# Fitting an antibody to a cytochrome c oxidase subunit

A surface that mixes charged and aromatic side chains poses a double problem. Its charged groups need partners to replace the water they lose on binding, while its rings need close nonpolar contact. The site on this vertebrate cytochrome c oxidase subunit made both demands, with arginines, lysines and tryptophans displayed on helices beside a C-terminal loop.

Target sequence: MAEDIKAKLENYRTAPFDARFPNQNQTRNCWSNYLDYHRCQKALDAKGVDNTPCDWYKRVYKSLCPMSWIEKWDDQREAGTFPGKI

Starting antibody Fv: VH: QVQLVESGGGVVRPGRSLRLSCAASGFPLNLYDMNWVRQAPGKGLEWVAYIGSAFSPQYYRDSVKGRFTISRDDSKNTLYLQMNSLRTEDTAVYYCAREDMEMNGDGVFSEAMDVWGLGTTVTVSS VL: DIVMTQSPLSLSVTPGEPASISCRSSQSVELGDGDNLLDWYLQKPGHSPQLLIYLASNRFSGVPDRFSGSGSGTEYTLKISRVEAEDVGVYYCMQELPDLDTFGQGTKLEIK

Modelled complex:
């Protein structure tokens, strides 16, 4: 499972289809994958297991989200002021 | 039609337990972060608990931490609040509420609660 | 813990006249230089709360344009340009900072 996900991310060229967002709501898809990445990391780190499977979500949000939003959100998380709950 | 309907309220003595349910219809619960908010008789709104959709991170107000547990069963489209060691101060109408993602053009996402249930009444008295 | 203080706690307004409700936070609910994590709700008598304004100034879908929100930092205001009978109820501000969601104590609006 984790190795299969990692291999798919290595070959990724376009944003993968996310069944949670079947419509054209790319903004919600962007935000949800950004949250999923960080929630995944926290959850797997708490279990003491390899968190590299979470990189799937990172590749998705990097393809969907404007870079300026990602940079803003990354800065907010580092400063402890990110509005999303992780 | 999007709707939230709470159930499981009742009258109980202090120290007892209740489990509230919140049935969602018209939308898949698994896409949304959810909250419980309560309102004591004649008082204002008070946030109680939050649960995230993915990986289900949970947050609680300090006064209920350790006594209340929020949970979700997305296969049943239902949110729960397990309330243990109930106190008279927990007497309130309990609402479940859905967070919707609203955004301005600067990548700021709201976690405001756009859909609220009808409420279920919990009375804790001796 | 962030305390949200509303003022006034009650007001009576003649129909057609403006109303203004203040919300003050014990610490800033503004993230960066424009991300105001403050929302406004209305609870009409006998009803569940409903969202009016999110992120300080954005009207929720279906909310009449006579409602507007503004503010920054620790000071936020909800304005109703011309109060109508259907606006009766209790107004709540809420901060949505990541660690803790907190409501103000409410402002009851009545018609004279």
């Amino acid at each position: 499972m984790a190795e299969d996900i990692k291999a798919k991310l290595e070959n990724y060229r376009t944003a993968p289809f996310d069944a949670r967002f079947p419509n054209q709501n790319q903004t919600r898809n962007c935000w949800s994958n950004y949250l999923d990445y960080h929630r995944c990391q926290k959850a797997l780190d708490a279990k003491g297991v390899d968190n590299t499977p979470c990189d799937w979500y990172k590749r998705v949000y990097k393809s969907l989200c404007p870079m300026s939003w990602i940079e803003k959100w990354d800065d907010q998380r580092e400063a402890g002021t990110f509005p999303g709950k992780i | 039609q999007v709707q939230l309907v709470e159930s499981g309220g009742g009258v109980v003595r202090p120290g007892r337990s209740l489990r509230l349910s919140c049935a969602a219809s018209g939308f898949p619960l698994n896409l949304y972060d959810m909250n419980w908010v309560r309102q004591a008789p004649g008082k204002g709104l008070e946030w109680v608990a939050y649960i995230g959709s993915a990986f289900s991170p949970q947050y609680y107000r300090d006064s209920v931490k350790g006594r209340f547990t929020i949970s979700r069963d997305d296969s049943k489209n239902t949110l729960y609040l397990q309330m243990n060691s109930l106190r008279t101060e927990d007497t309130a109408v309990y609402y479940c509420a859905r967070e919707d993602m609203e955004m301005n053009g600067d990548g700021v996402f709201s976690e405001a609660m756009d859909v609220w249930g009808l409420g279920t009444t919990v009375t804790v008295s001796s | 813990d962030i305390v949200m203080t509303q003022s006034p706690l009650s007001l009576s307004v003649t129909p057609g006249e403006p109303a203004s409700i203040s919300c003050r936070s014990s610490q800033s609910v503004e993230l960066g230089d424009g991300d105001n994590l403050l929302d406004w709700y209305l609870q009409k008598p006998g009803h569940s709360p409903q969202l009016l304004i999110y992120l300080a100034s954005n009207r929720f879908s279906g909310v009449p344009d006579r409602f507007s929100g503004s503010g920054s930092g620790t000071e936020y205001t909800l304005k109703i340009s011309r109060v109508e009978a259907e606006d009766v109820g209790v107004y709540y501000c809420m901060q949505e900072l990541p660690d803790l969601d907190t409501f103000g104590q409410g402002t009851k609006l009545e018609i004279k």

All structures and binding effects described here were predicted, and none was measured. Residues are numbered sequentially along each chain, without an antibody numbering scheme, and the antibody's are marked heavy or light. Each round mutated the baseline, the best design up to that point.

## Round 1. Heavy Leu31Ser and light Leu37Tyr

Heavy Leu31 in CDR-H1 lay against target Arg20, and light Leu37 in CDR-L1 against target Pro83. With both mutated, predicted binding was essentially unchanged, and the starting design remained the baseline.

The serine hydrogen-bonded to the backbone of target Arg20 and touched Phe21, while the tyrosine kept the proline contact. Light Asp35 lost its salt bridge to target Lys72, so gains and losses may have cancelled.

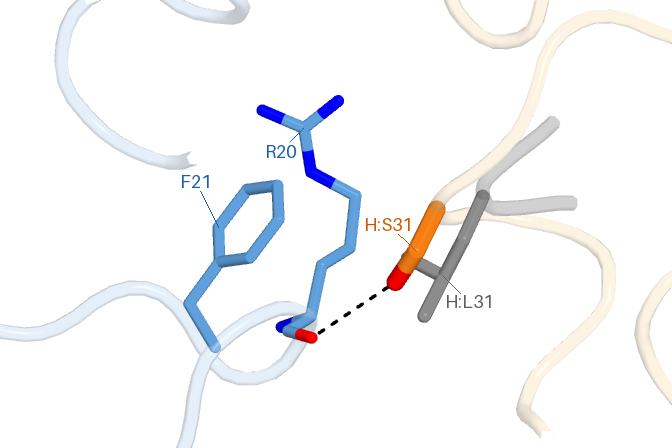
Heavy Leu31Ser beside target Arg20 and Phe21, with the old side chain gray, the new one orange and target residues blue. Throughout, dashed lines are the polar contacts of just the one model drawn; the text follows the consensus of the predictions, so the two can differ.

## Round 2. Heavy Met103Val and Phe109Pro

Both original CDR-H3 residues contacted the same target patch of Thr27, Trp31, Trp69 and Trp73. Predicted binding was greatly improved, and the double mutant became the baseline.

The valine covered that whole patch and added a backbone hydrogen bond to target Thr27, while the proline met target Trp31 and Pro83. Heavy Asp100 and Glu102 made new contacts with target Arg28. Smaller, more constrained residues may have let the loop settle more closely, although their separate contributions were not resolved.

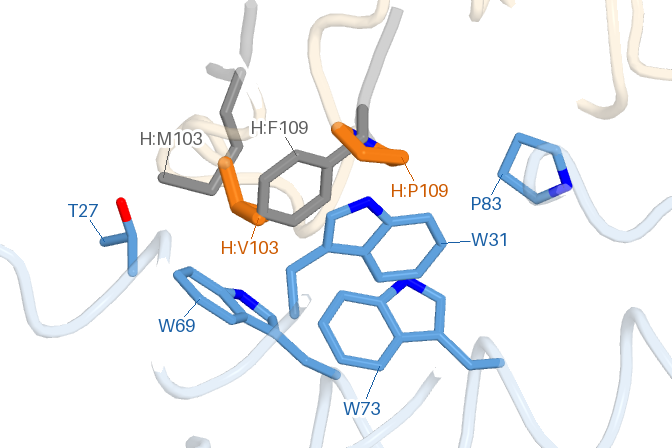
Heavy Met103Val and Phe109Pro with target Thr27, Trp31, Trp69, Trp73 and Pro83.

## Round 3. Heavy Met101Val and Pro109Tyr

In CDR-H3, heavy Met101 rested on target Arg28 and Trp31, and heavy Pro109 on target Trp31 and Pro83. Predicted affinity was far lower after the mutations.

No reliable binding geometry emerged, so new contacts could not be assigned. Valine may have lacked methionine's reach, or tyrosine may have restored unwelcome bulk.

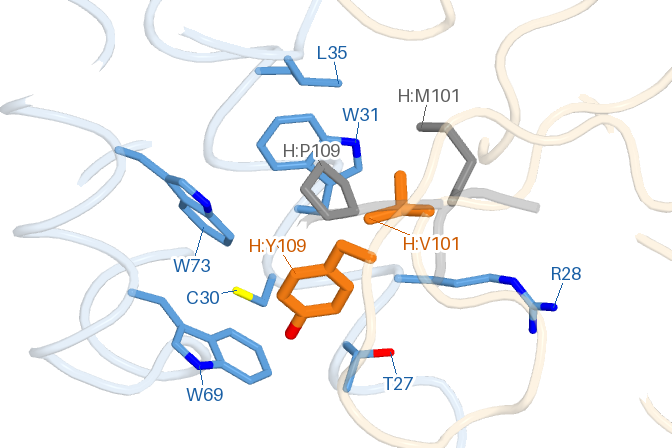
Heavy Met101Val and Pro109Tyr laid onto the baseline pose, near target Arg28, Trp31 and Trp73.

## Round 4. Heavy Asp106Tyr and Pro109Lys

Heavy Asp106 in CDR-H3 hydrogen-bonded through its backbone to target Lys72, while heavy Pro109 bridged target Trp31 and Pro83. The modelled interface deteriorated sharply.

Tyrosine preserved the backbone bond, but lysine retained only the tryptophan contact, and heavy Tyr32 lost its packing against target Arg28. A flexible, charged residue was probably a poor substitute for proline among nonpolar rings.

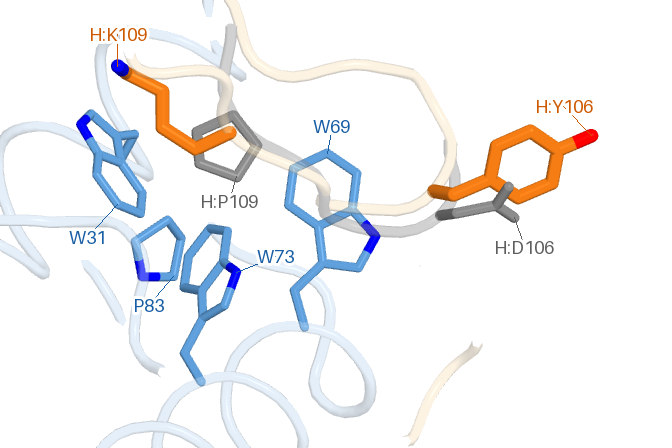
Heavy Asp106Tyr and Pro109Lys with target Trp31, Trp69, Trp73 and Pro83.

## Round 5. Heavy Pro57Trp and Gly107Glu

Heavy Pro57 in CDR-H2 touched target Arg39, and the backbone of heavy Gly107 in CDR-H3 hydrogen-bonded to target Trp73. Enlarging both greatly reduced predicted binding.

The variant could not be placed with confidence. Glycine often permits a close backbone approach that a side chain would obstruct, though the new tryptophan could also have been responsible.

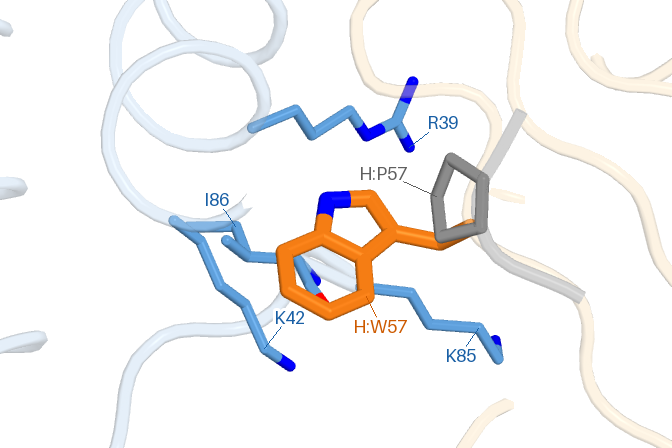
Heavy Pro57Trp overlaid on the baseline pose, near target Arg39, Lys42, Lys85 and Ile86.

## Round 6. Heavy Asp106Gly and Gly107Phe

These CDR-H3 neighbours made backbone hydrogen bonds to target Lys72 and Trp73, respectively. The double mutant had much lower predicted affinity.

Its orientation on the target was uncertain. Shifting the glycine along the chain and putting a ring in its place may have altered the loop shape that presented those bonds.

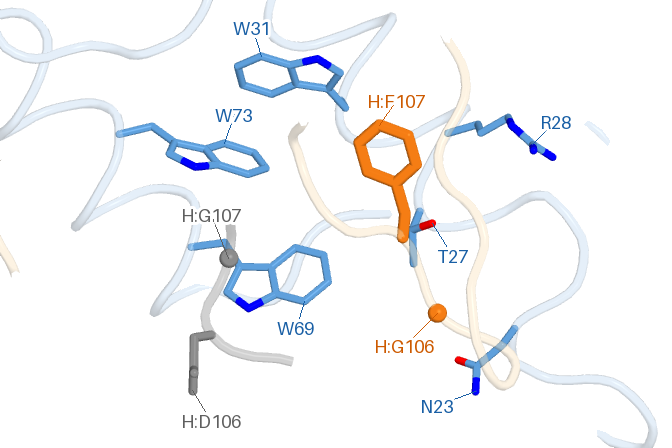
Heavy Asp106Gly and Gly107Phe in the baseline pose, near target Trp31, Trp69 and Trp73.

## Round 7. Heavy Met101Ile and Gly107Phe

Heavy Met101 spanned target Arg28 and Trp31, while heavy Gly107 bonded to target Trp73. Predicted binding was strongly reduced, and no dependable complex resulted.

Phenylalanine at heavy position 107 had now fared badly alongside different mutations, which suggested that it was poorly tolerated, without clearing the isoleucine.

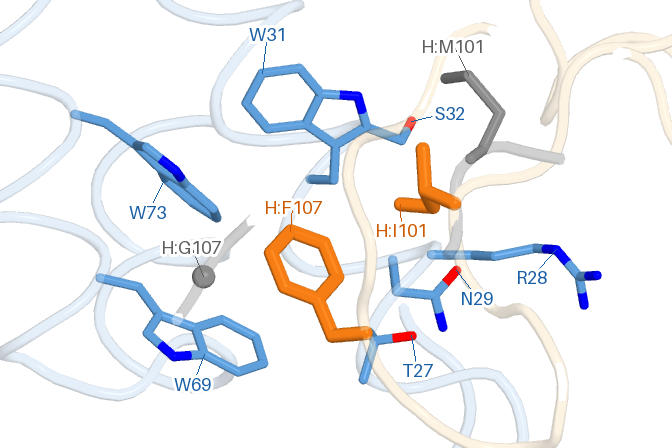
Heavy Met101Ile and Gly107Phe laid onto the baseline pose, near target Arg28, Trp31 and Trp73.

## Round 8. Heavy Val103Leu and light Pro98Tyr

Heavy Val103 sat against target Thr27 and the tryptophan cluster, and light Pro98 in CDR-L3 against target Pro83. Replacing them left predicted affinity far lower.

The placement was too uncertain to show why. Leucine's extra length may have spoiled a close fit, or tyrosine may have crowded the target's C-terminal loop.

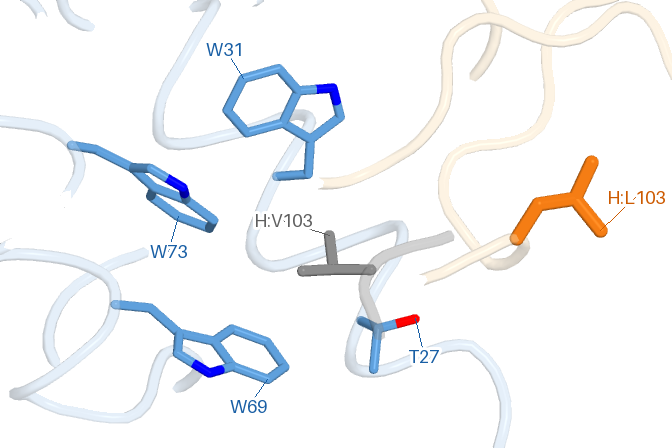
Heavy Val103Leu overlaid on the baseline pose, with target Thr27, Trp31, Trp69 and Trp73.

## Round 9. Heavy Val103Phe and light Leu31Pro

Besides touching the tryptophans, heavy Val103 made a backbone hydrogen bond to target Thr27. Light Leu31 in CDR-L1 covered target Thr81 and Pro83. With these mutations the modelled interface deteriorated severely.

The phenylalanine touched target Thr27, Arg28 and Trp31 but gave up Trp69, Trp73 and the hydrogen bond. The proline reached only target Thr81. The aromatic ring was apparently too large to sit where valine had.

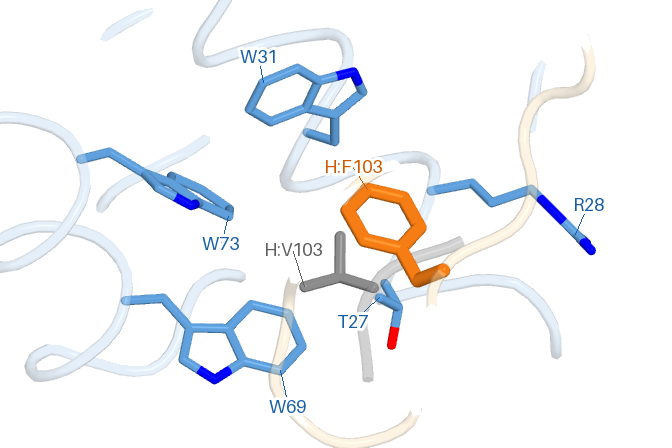
Heavy Val103Phe with target Thr27, Arg28, Trp31, Trp69 and Trp73.

## Round 10. Heavy Asp100Glu and Met101Ile

In CDR-H3, heavy Asp100 held target Arg28 by a salt bridge and a backbone hydrogen bond, and heavy Met101 lay along that arginine and target Trp31. Predicted binding was reduced.

The glutamate only grazed the arginine, the isoleucine kept just the tryptophan, and heavy Tyr32 lost its hydrogen bond to target Arg28. Since charge was conserved, recognition of this arginine seemed to depend on side-chain length and shape as well.

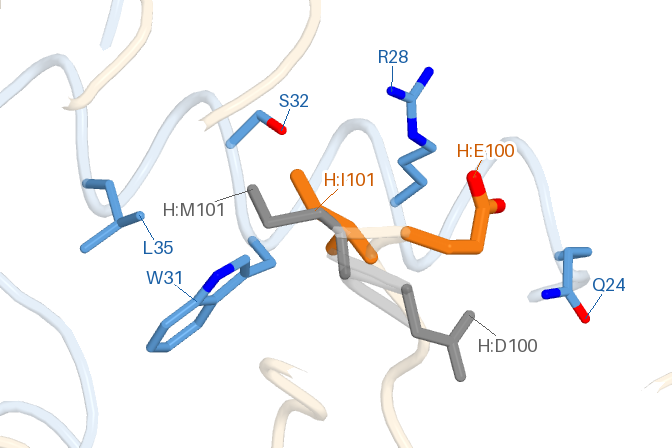
Heavy Asp100Glu and Met101Ile with target Arg28, Trp31 and Leu35.

## Round 11. Heavy Pro57Ile and Met101Ile

Heavy Pro57 contacted target Arg39, and heavy Met101 contacted target Arg28 and Trp31. Isoleucine at both positions gave much lower predicted affinity.

Those contacts all survived, and heavy Ile57 even reached target Ile86, so local packing did not explain the result. Elsewhere, heavy Asp100 lost its backbone bond to target Arg28 and heavy Ala54 parted from target Asp36, perhaps reflecting small shifts in both loops.

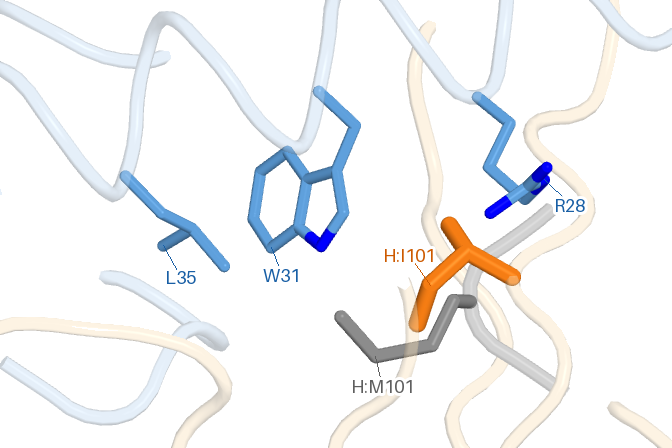
Heavy Met101Ile beside target Arg28, Trp31 and Leu35.

## Round 12. Heavy Gly52Ile and Gly107Tyr

Heavy Gly52 in CDR-H2 made only glancing contact with target Arg39, whereas heavy Gly107 hydrogen-bonded to target Trp73. Without these glycines, predicted binding was greatly reduced.

No well-defined complex was obtained. Either large side chain could have demanded space, or a backbone conformation, that its loop could not supply.

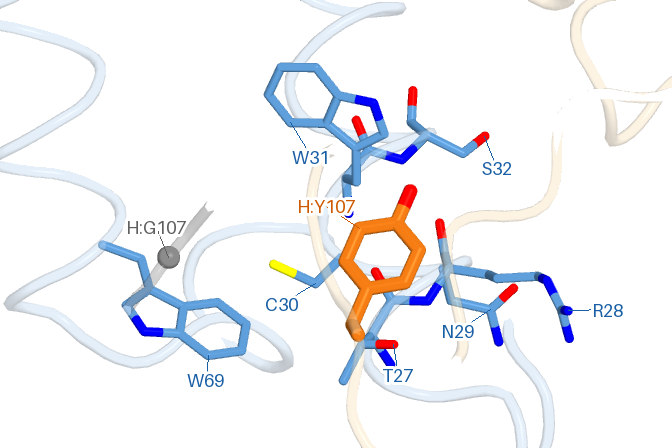
Heavy Gly107Tyr in the baseline pose, near target Thr27, Trp31 and Trp69.

## Round 13. Heavy Pro109Gly and Asp114Trp

Heavy Pro109 nestled against target Trp31 and Pro83, and heavy Asp114, late in CDR-H3, just brushed target Arg28. The modelled interface deteriorated greatly.

The glycine scarcely reached target Trp31, and the new tryptophan found no stable partner. The backbone bonds from heavy Asp100 to target Arg28 and heavy Val103 to target Thr27 also disappeared. Smallness alone therefore seemed insufficient at position 109, where proline may have braced the loop.

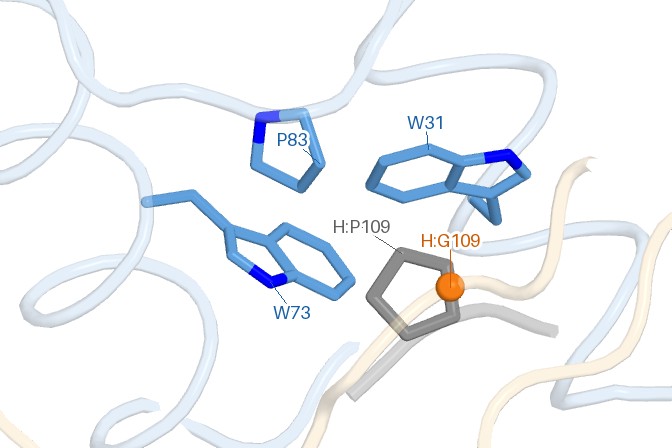
Heavy Pro109Gly with target Trp31, Trp73 and Pro83.

## Round 14. Heavy Tyr59Met and Glu111Met

Heavy Tyr59 in CDR-H2 lay against target Lys85 and hydrogen-bonded to the backbone of target Ile86. Heavy Glu111 in CDR-H3 formed a salt bridge with the same lysine. Predicted affinity was far lower with the methionines.

The binding geometry was unresolved. Methionine offers neither a hydroxyl nor a negative charge, so the target's C-terminal end probably lost polar partners.

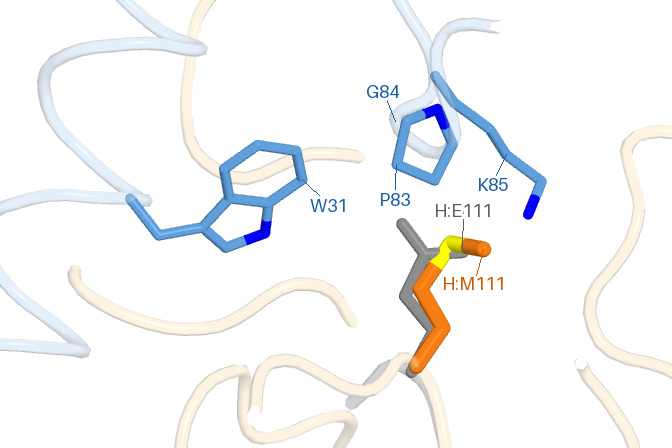
Heavy Glu111Met laid onto the baseline pose, near target Trp31, Pro83, Gly84 and Lys85.

## Round 15. Light Glu30Val and Leu37Phe

Neither CDR-L1 residue made a persistent target contact in the baseline. Predicted binding was improved, and both mutations were carried forward in a new baseline.

The phenylalanine reached target Pro83, while the valine made no lasting contact. Heavy Leu31 picked up target Asn25 and Asn29, although light Asp35 lost its salt bridge to target Lys72. Aromatic rings pair well with proline, making phenylalanine a plausible contributor. It was never tested alone, however, and tyrosine there had brought no net gain in round 1, with a different baseline and partner mutation.

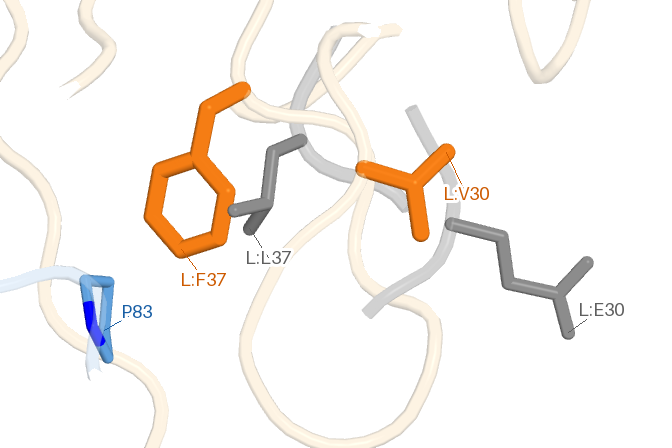
Light Glu30Val and Leu37Phe with target Pro83.

## Round 16. Heavy Ser53Tyr and Gly107Trp

Heavy Ser53 in CDR-H2 hydrogen-bonded to target Asp36 and Arg39, and heavy Gly107 to target Trp73. Against the new baseline, predicted affinity was much lower.

The variant had no trustworthy placement. Tyrosine probably could not put its hydroxyl where serine had, and tryptophan may have crowded the CDR-H3 backbone away from the target.

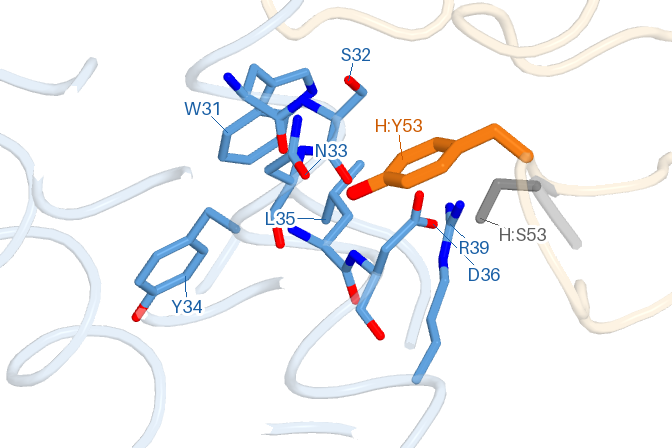
Heavy Ser53Tyr overlaid on the baseline pose, near target Ser32, Leu35, Asp36 and Arg39.

## Round 17. Heavy Asp106Asn and light Gly32Ala

The backbone of heavy Asp106 bonded to target Lys72, and that of light Gly32 in CDR-L1 to the backbone of target Thr81. The mutations reduced predicted binding.

Both bonds persisted, and the alanine touched target Pro83. However, light Leu31 lost that proline, heavy Leu31 lost target Asn29, and heavy Phe55 lost target Ile5. A small repositioning, or the removal of negative charge near the lysine, may have been responsible.

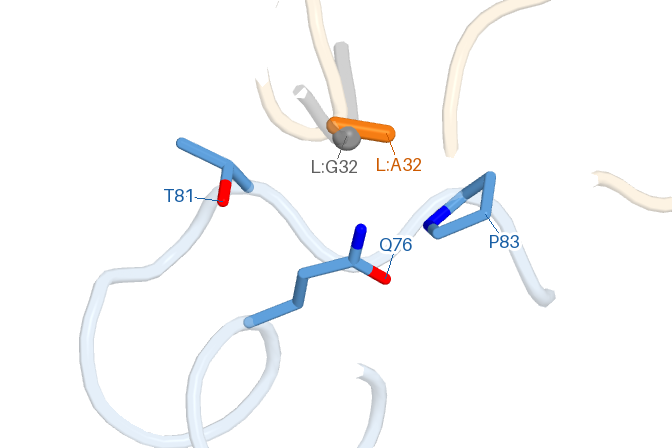
Light Gly32Ala with target Gln76, Thr81 and Pro83.

## The final design

The best design came from round 15 and carried heavy Met103Val and Phe109Pro with light Glu30Val and Leu37Phe. Its predicted binding was greatly improved over the start, and its interface was modelled with confidence.

Final sequence: VH: QVQLVESGGGVVRPGRSLRLSCAASGFPLNLYDMNWVRQAPGKGLEWVAYIGSAFSPQYYRDSVKGRFTISRDDSKNTLYLQMNSLRTEDTAVYYCAREDMEVNGDGVPSEAMDVWGLGTTVTVSS VL: DIVMTQSPLSLSVTPGEPASISCRSSQSVVLGDGDNFLDWYLQKPGHSPQLLIYLASNRFSGVPDRFSGSGSGTEYTLKISRVEAEDVGVYYCMQELPDLDTFGQGTKLEIK

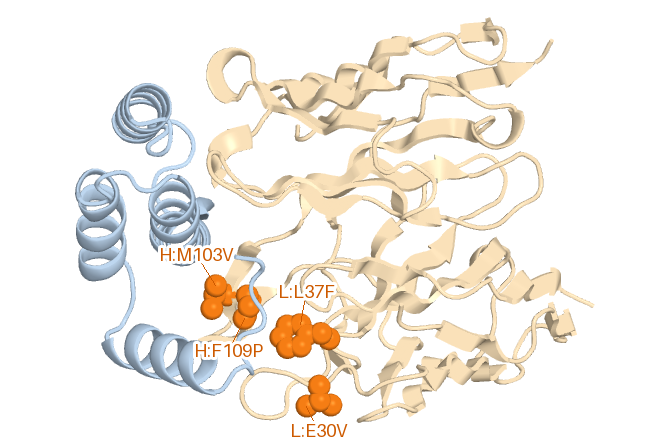
The final complex, with the target pale blue, the antibody pale orange and side chains that differ from the start as orange spheres.

## What this target wants from a binder

At target Thr27 and the Trp31, Trp69 and Trp73 cluster, the predictions favored a compact CDR-H3: valine at heavy 103, proline at heavy 109 and glycine at heavy 107, combining close packing with backbone hydrogen bonds. Unbranched heavy Met101 spanned target Trp31 and Arg28. Around target Pro83, the favored surface was nonpolar, formed by light Leu31, Phe37 and Pro98.

The basic residues had acidic and hydroxyl-bearing partners in the best model. Target Arg28 paired with heavy Asp100, Glu102 and Tyr32. Target Arg39 paired with heavy Asp33, Tyr50 and Ser53, with heavy Phe55 packed alongside. Light Asp33 and Asp101 met target Lys72 and Lys85, respectively.

The predictions disfavored adding a side chain at heavy 107, enlarging heavy Val103, replacing heavy Pro109, branching at heavy 101, and lengthening or removing established polar partners. Because the mutations came in pairs, these preferences remain inferences, best supported at positions where several variants agreed.